Mutational analysis of a minibinder against a Cytobacillus post-transcriptional regulator

Target sequence: MNISHTYDHLRIELQPVLQSKLEEFSLLEYGEVAEQDLWNFLVRKKWKNAVENKKISEIVQDIMAIKVGEYFNYATVESLKGAEFVFDDKDELRELLK

Starting binder, 85 residues: SSKEEEEDEEEEKEYLMKLVERVKKLMEKRFELMLKVLRRRKEGGEEGDEEAFREFRKKWQKRQESIVKLMARDEEEAEEEAKDQ

Co-folded model of the target and the binder:
């Protein structure tokens, strides 16, 4: 079994909140953010040390208060972690010097 | 004392009510910002835009109601815990 998060049981019930945030990102021209990517941000970054007795209203506030910059800084770093870089200075320098 | 228990329950209800109100205000601020974005894209006030704004407002109001209902569970759970105590 994969490792679960403390708030996983609320994910379905939180859909109105999550969709509201996703629509905010889309309307403000920050691109299309998948629900799974938003959930990953919450559980891996925002709720890294989650406690079981946090109020639902506090969880909702956490989601609604996400700053766009905060999310996209996270997403950028995660994209770079997934990339495997083979650095070749000679080839890159030739391209730049053309 | 039951009087102290009633005061503690009232304080938690006040906390939760204030938290819900803060979330509502945050949602309203986001909605107003989004309306500004939609109006800017309109660039000339096409006749169909008022219906699009009305549909957008209706969608957001419906979503806000769902979120408020979800948050109401905190108060319901607090009342149930007080009965068990």
């Amino acid at each position: 079994m994969n490792i679960s998060h403390t708030y996983d049981h609320l994910r379905i019930e939180l859909q109105p909140v999550l969709q509201s945030k996703l629509e905010e990102f889309s309307l403000l021209e920050y691109g299309e953010v998948a629900e799974q990517d938003l959930w990953n941000f919450l559980v891996r970054k925002k709720w890294k040390n989650a406690v079981e007795n946090k109020k639902i209203s506090e969880i909702v506030q956490d989601i609604m208060a996400i700053k766009v910059g905060e999310y996209f800084n996270y997403a950028t770093v995660e994209s770079l972690k997934g990339a495997e870089f083979v650095f070749d200075d000679k080839d890159e320098l030739r391209e730049l010097l053309k | 004392s039951s009087k102290e228990e009633e005061e503690d329950e009232e304080e938690e209800k006040e906390y939760l009510m204030k938290l819900v109100e803060r979330v509502k205000k945050l949602m309203e601020k986001r909605f107003e910002l989004m309306l500004k974005v939609l109006r800017r894209r309109k660039e000339g006030g096409e006749e169909g835009d008022e219906e699009a704004f009305r549909e957008f407002r209706k969608k957001w109001q419906k979503r806000q109601e769902s979120i408020v209902k979800l948050m109401a569970r905190d108060e319901e759970e607090a009342e149930e815990e007080a009965k068990d105590q």

The site on the target, a post-transcriptional regulator from Cytobacillus, was largely helical and comprised two stretches, Glu13 to Glu29 and Lys55 to Ala65. Both mixed nonpolar and charged side chains, and the binder lay against them with two helices. All structures and outcomes were computed by structure prediction, and none was measured. Each design was made from, and compared with, the best one so far, termed the incumbent. Mutations always refer to the binder.

Design 1. R30A replaced a helix 1 arginine that formed a salt bridge with target Glu24 but lay near target Lys21. The predicted effect on binding was a gain. Ala30 still touched Glu24, while binder Val23 reached target Val60, and binder Trp60 and Arg63 gained packing and a hydrogen bond, respectively, at target Ser20. Removing bulk and charge repulsion probably outweighed the lost salt bridge. This design became the incumbent.

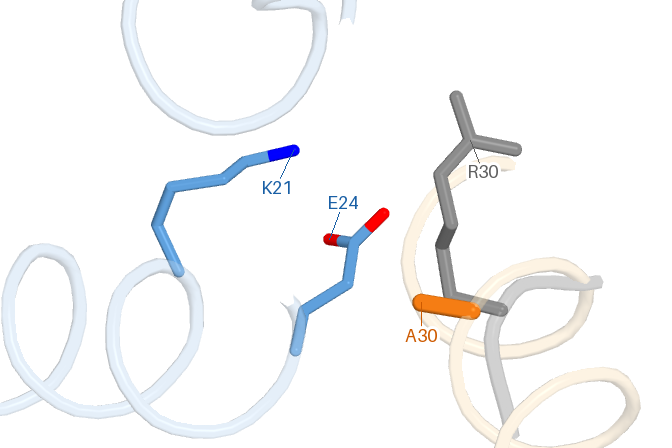
R30A beside target Lys21 and Glu24, with the old side chain gray, the new one orange and target residues blue. In every panel, a dashed line is a polar contact in that particular model; the discussion ignores those that don't recur across predictions.

Design 2. L16W, M34F and M71Y were combined. In helix 1, Leu16 had contacted target Lys55, and Met34 target Glu24 and Leu27; in helix 2, Met71 had rested on target Ser57 and Val60. Predicted association was strongly disfavored relative to the incumbent. No reliable complex emerged. Rigid aromatic rings may not have fitted where flexible side chains had, although no single mutation could be blamed.

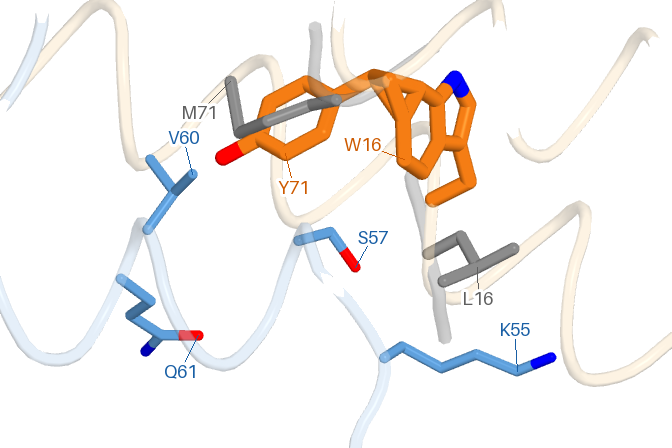
M71Y and L16W with target Lys55, Ser57, Val60 and Gln61.

Design 3. R73K changed a helix 2 arginine that paired with target Glu13 and touched target Ile56. The mutation was expected to leave binding about unchanged. Lys73 kept both contacts, suggesting that either long, positive side chain could serve. The incumbent was retained.

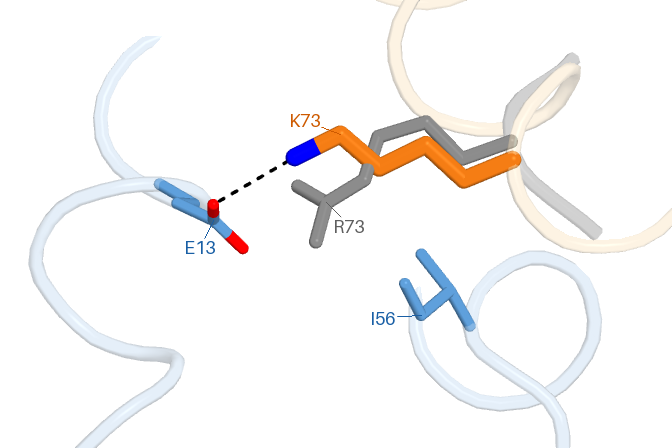
R73K with target Glu13 and Ile56.

Design 4. L70A truncated a helix 2 leucine lying against target Glu13 and Ile56. Modelled binding dropped sharply. The binder could no longer be placed with confidence, probably because a methyl group left too much of the nonpolar surface around Ile56 uncovered.

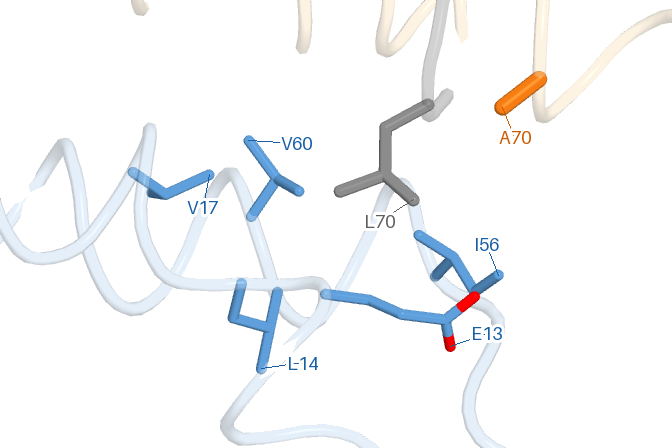
L70A, overlaid on the earlier pose, with target Glu13, Leu14, Val17, Ile56 and Val60.

Design 5. A52S altered a helix 2 position that had no persistent contact with the target. Introducing it kept predicted affinity about level. Ser52 also stayed clear of the target, so its hydroxyl had no partner there. The mutation was not kept.

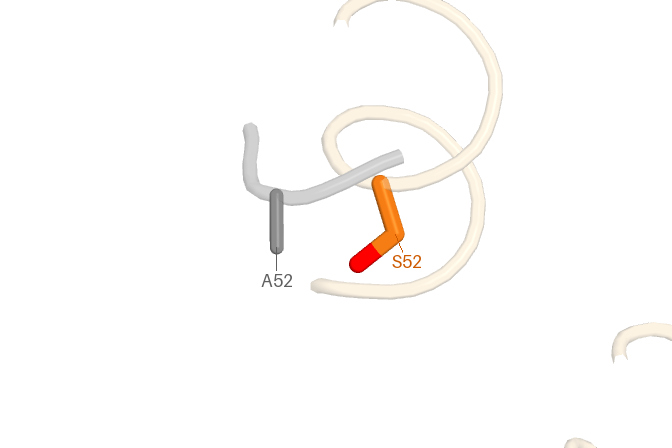
A52S, with no target residue near enough to be drawn.

Design 6. L70I substituted an isomer for the leucine that touched target Glu13 and Ile56. The prediction was essentially no change in binding. Ile70 retained Ile56 and exchanged Glu13 for target Pro16, while binder Leu16 left target Lys55. Together with design 4, this suggested that nonpolar volume mattered more here than exact branching. Leucine was retained.

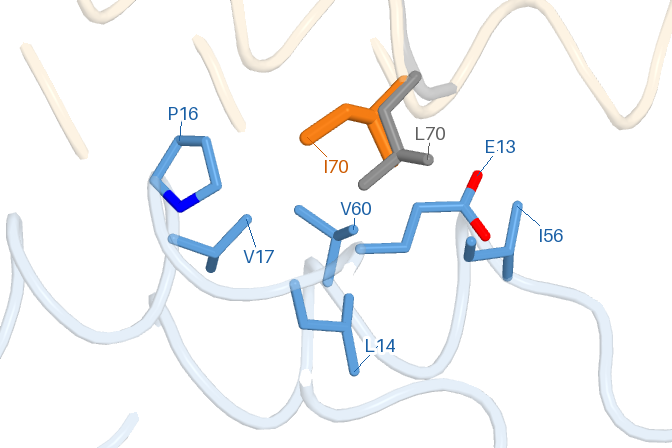
L70I with target Glu13, Leu14, Pro16, Val17, Ile56 and Val60.

Design 7. E12R, L33A and G45N were combined. In helix 1, Glu12 had formed a salt bridge with target Lys55 and Leu33 had grazed target Leu28; Gly45 lay in a loop, out of contact. Predicted association was favored over that of the incumbent. Arg12 and Asn45 made no lasting contacts, but binder Ala33 and Met34 both settled against Leu28. Binder Asp74 gained packing on target Ser57, whereas Met71 lost a backbone hydrogen bond to it and Leu16 left Lys55. The smaller residue at 33 may have allowed a closer fit, although its effect was not isolated. All three mutations passed into the new incumbent.

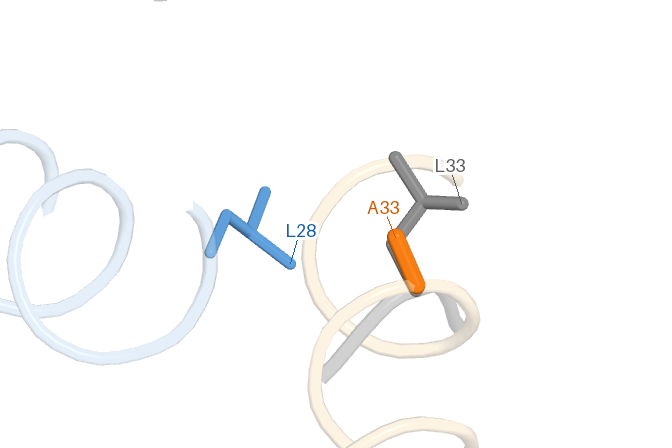
L33A with target Leu28.

Design 8. R54E, R73K and A78T all fell in helix 2. Of the original residues, only Arg73 engaged the target, through Glu13. The combination was expected to weaken binding. Lys73 kept the salt bridge, Glu54 made no contact, and Thr78 only brushed target Lys55. These contacts did not explain the loss.

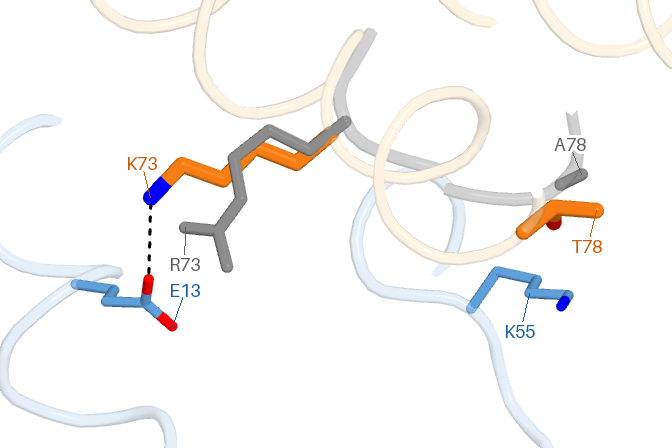
R73K and A78T with target Glu13 and Lys55.

Design 9. S66E, L70I and A78T also lay in helix 2, where Leu70 touched target Ile56 and the other two residues had no stable partner. Modelled binding fell. Glu66 and Ile70 both met target Pro16, Ile70 kept Ile56, and Thr78 again brushed target Lys55. A carboxylate beside the nonpolar proline may have been costly, but A78T, shared with design 8, was also a candidate.

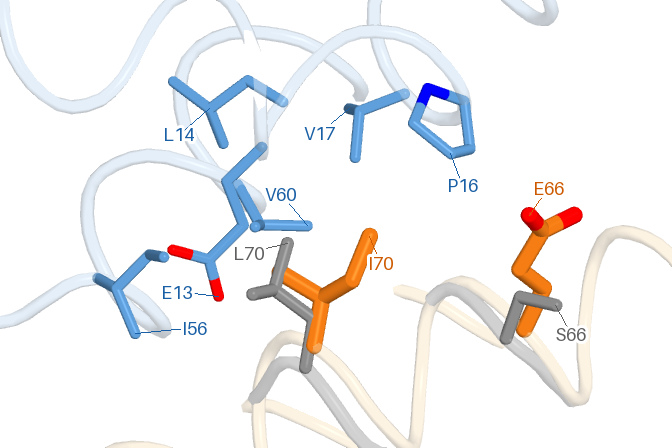
L70I and S66E with target Glu13, Leu14, Pro16, Val17, Ile56 and Val60.

Design 10. E4A removed a charge near the start of helix 1, away from the interface. Predicted affinity remained about the same. Ala4 was likewise out of contact, consistent with a position that had little role in recognition. The incumbent stood.

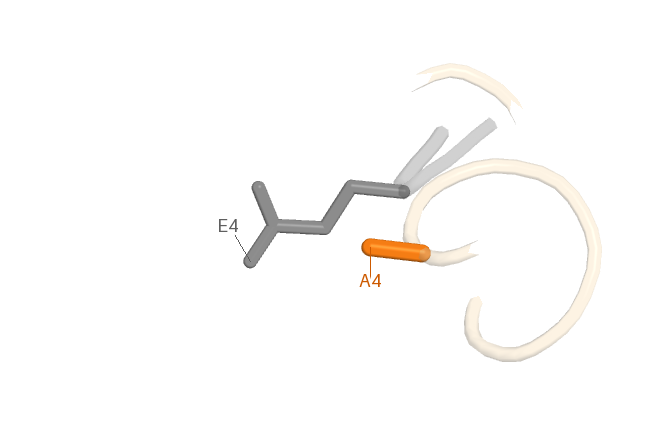
E4A, with no target residue within drawing range.

Design 11. E6L and E14P, at helix 1 positions without target contacts, were joined by R73K at the salt bridge to target Glu13. The computed effect on binding was a loss. The bridge survived and neither Leu6 nor Pro14 touched the target; at target Ser57, binder Met71 regained its backbone hydrogen bond and Asp74 lost packing. Proline lacks the amide hydrogen that a helix needs, so E14P may have disturbed helix 1. R73K had been neutral alone, though only in an earlier incumbent.

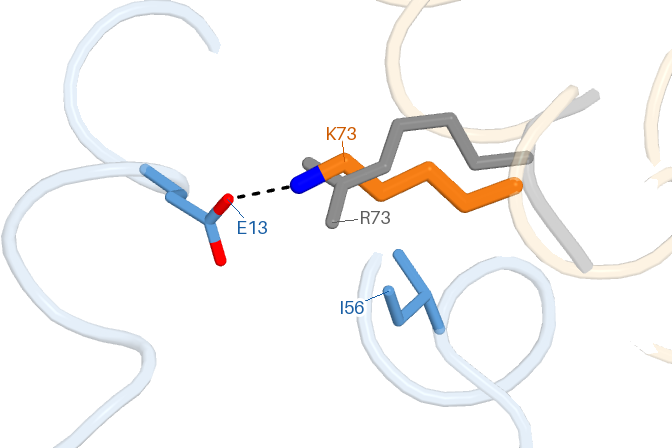
R73K with target Glu13 and Ile56.

Design 12. Y15F, R41K and F56T were combined. Tyr15 in helix 1 had hydrogen-bonded to target Glu58, while target Leu27 had been touched lightly by Arg41 and covered by Phe56 of helix 2. Predicted association was heavily disfavored against the incumbent. Phe15 still lay on Glu58 but lost the hydrogen bond, and Thr56 did not reach Leu27. Binder Ala33 and Trp60 also lost their contacts. A new salt bridge from Lys41 to target Glu29 apparently could not compensate.

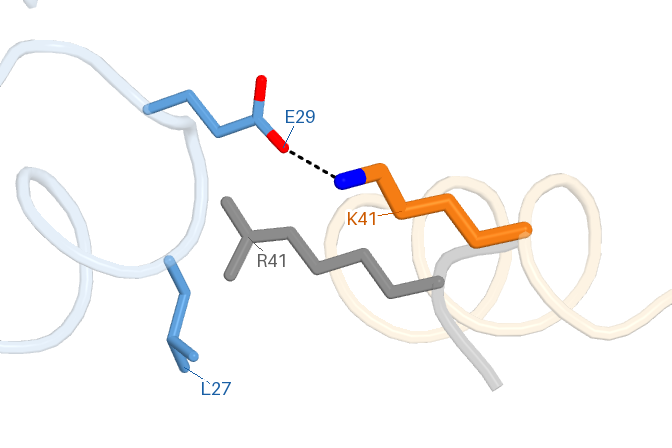
R41K with target Leu27 and Glu29.

Design 13. L26I, M71F and R73M altered residues that had contacted, respectively, target Met64 and Ala65, Ser57 and Val60, and Glu13. The set was expected to weaken binding greatly. No dependable binding mode was found. As in design 2, an aromatic ring at 71 may have been too bulky, but the added branching at 26 and the loss of charge at 73 could also have contributed.

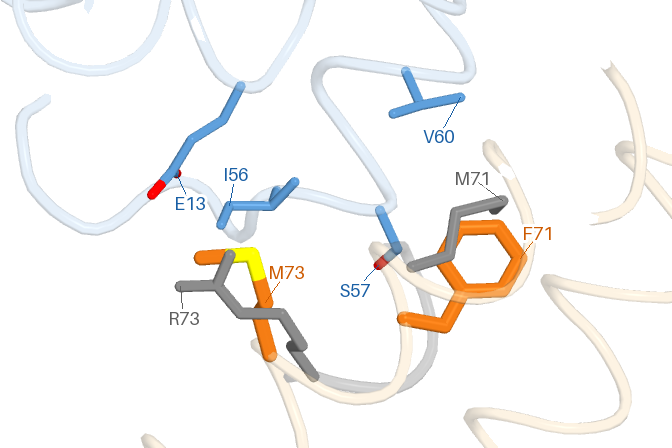
M71F and R73M with target Glu13, Ile56, Ser57 and Val60.

Design 14. L19Y, L26I and R63K were combined. In helix 1, Leu19 had lain on target Ser57, Glu58 and Gln61, and Leu26 on target Met64 and Ala65. Arg63 in helix 2 had hydrogen-bonded to target Ser20 and the Pro16 backbone, and paired with target Glu23. Modelled binding fell steeply. The placement of the binder became uncertain. Lysine preserved the charge but offered fewer hydrogen-bonding directions than arginine; either helix 1 mutation might also have spoiled the packing.

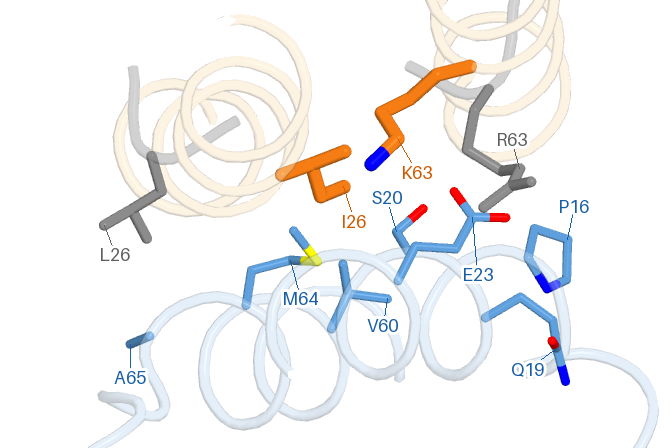
R63K and L26I, overlaid on the earlier pose, with target Pro16, Gln19, Ser20, Glu23, Val60, Met64 and Ala65.

Design 15. R63Y alone replaced the arginine that linked target Pro16, Ser20 and Glu23. Introducing it greatly lowered predicted affinity. No well-defined complex remained. A neutral, rigid ring probably could not replace a guanidinium group that supplied both a charge and several hydrogen-bond donors.

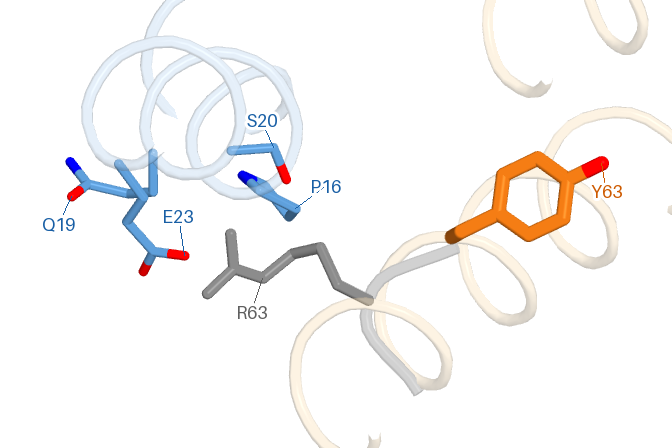
R63Y, overlaid on the earlier pose, with target Pro16, Gln19, Ser20 and Glu23.

Design 16. M34R, F56Y and D74Y were combined. Met34 had touched target Glu24, Leu27 and Leu28, and Phe56 had shared Leu27. Asp74 in helix 2 had accepted hydrogen bonds from the backbone of target Ile56 and Ser57 and from the Ser57 side chain. The prediction was a large loss of binding. The complex could not be modelled reliably. Plausible causes, not separable here, were polar groups placed against the leucines and removal of a carboxylate suited to capping the start of a target helix.

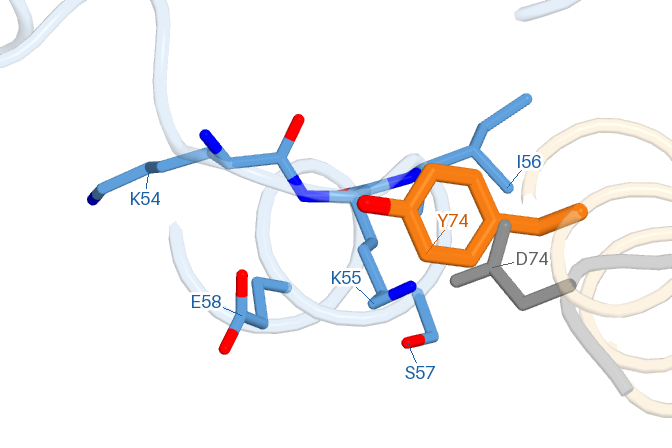
D74Y, overlaid on the earlier pose, with target Lys54, Lys55, Ile56, Ser57 and Glu58.

Design 17. A33V enlarged the residue against target Leu28, while K59V and R63L replaced the two helix 2 residues paired with target Glu23. Predicted association was far less favorable than for the incumbent. No trustworthy arrangement was obtained. Leaving Glu23 without either positive partner was a likely cause, in keeping with design 15, although Val33 may have added crowding.

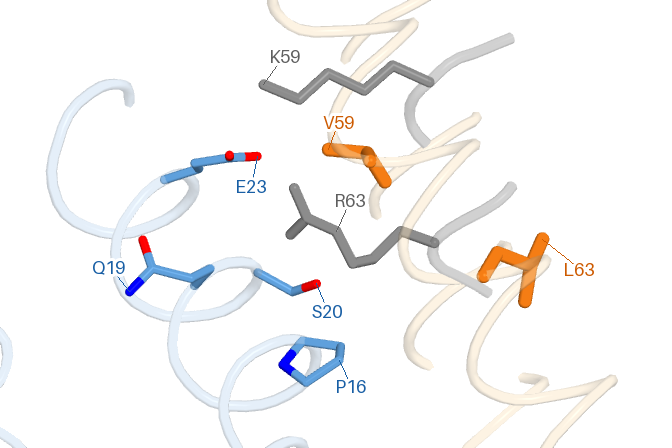
R63L and K59V, overlaid on the earlier pose, with target Pro16, Gln19, Ser20 and Glu23.

Design 18. A33G, K59N and R73M changed the alanine on target Leu28 and the residues forming salt bridges with target Glu23 and Glu13. The mutations were expected to weaken binding. Gly33 scarcely reached Leu28, and neither Asn59 nor Met73 held a target contact. The loss probably reflected some combination of missing salt bridges, thinner packing and the low helix propensity of glycine.

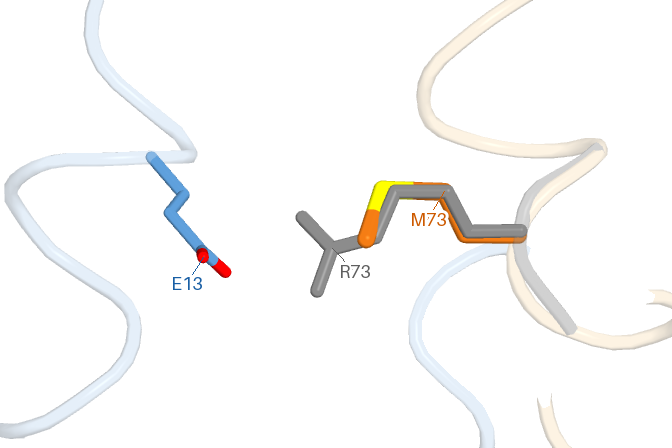
R73M with target Glu13.

Design 19. R22Q, A33F and L70V altered residues resting on target Gln61, Leu28 and Ile56, respectively. Modelled binding declined sharply. Gln22 hydrogen-bonded to Gln61, and Phe33 and Val70 kept their partners. However, binder Val23, Ala30 and Met34 lost contact with target Val60, Glu24 and Leu28, respectively. The large ring at 33 may have propped helix 1 away, and valine may have underfilled position 70.

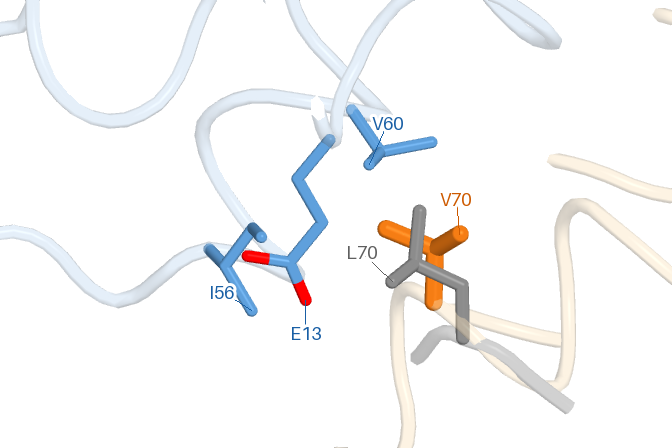
L70V, with the earlier binder overlaid on the new pose, beside target Glu13, Ile56 and Val60.

The best design overall was design 7, carrying E12R, R30A, L33A and G45N. It had a confidently modelled interface and was predicted to bind far better than the starting binder.

Final sequence: SSKEEEEDEEERKEYLMKLVERVKKLMEKAFEAMLKVLRRRKEGNEEGDEEAFREFRKKWQKRQESIVKLMARDEEEAEEEAKDQ

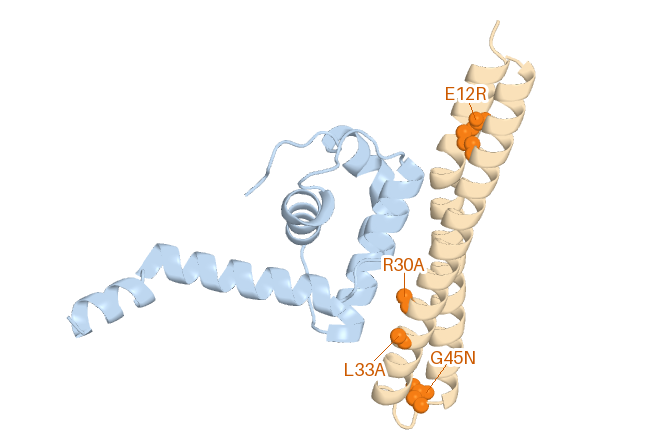
The final complex, with the target pale blue, the binder pale orange and side chains differing from the start shown as orange spheres.

The predictions favored a nonpolar interface bordered by specific polar contacts. The clearest requirements, each isolated by a single mutation, were at binder positions 63 and 70. Arginine suited 63, where it linked target Pro16, Ser20 and Glu23, and 70 needed a side chain the size of leucine or isoleucine against target Ile56. Alanine was preferred to arginine at 30, opposite target Glu24 and Lys21, and probably also suited 33, opposite target Leu28.

With less certainty, because the evidence came from combined mutations, the predictions favored keeping binder Leu19, Leu26 and Met71 against the target helix running from Ser57 to Ala65, and binder Met34 and Phe56 over target Leu27. The same held for binder Tyr15 at target Glu58, Asp74 at the target Ile56 and Ser57 backbone, and positive side chains at 59 and 73 facing target Glu23 and Glu13. Designs fared poorly in prediction when they put aromatic rings in place of interface aliphatic residues, removed those positive charges, truncated position 70 to alanine or placed proline within helix 1.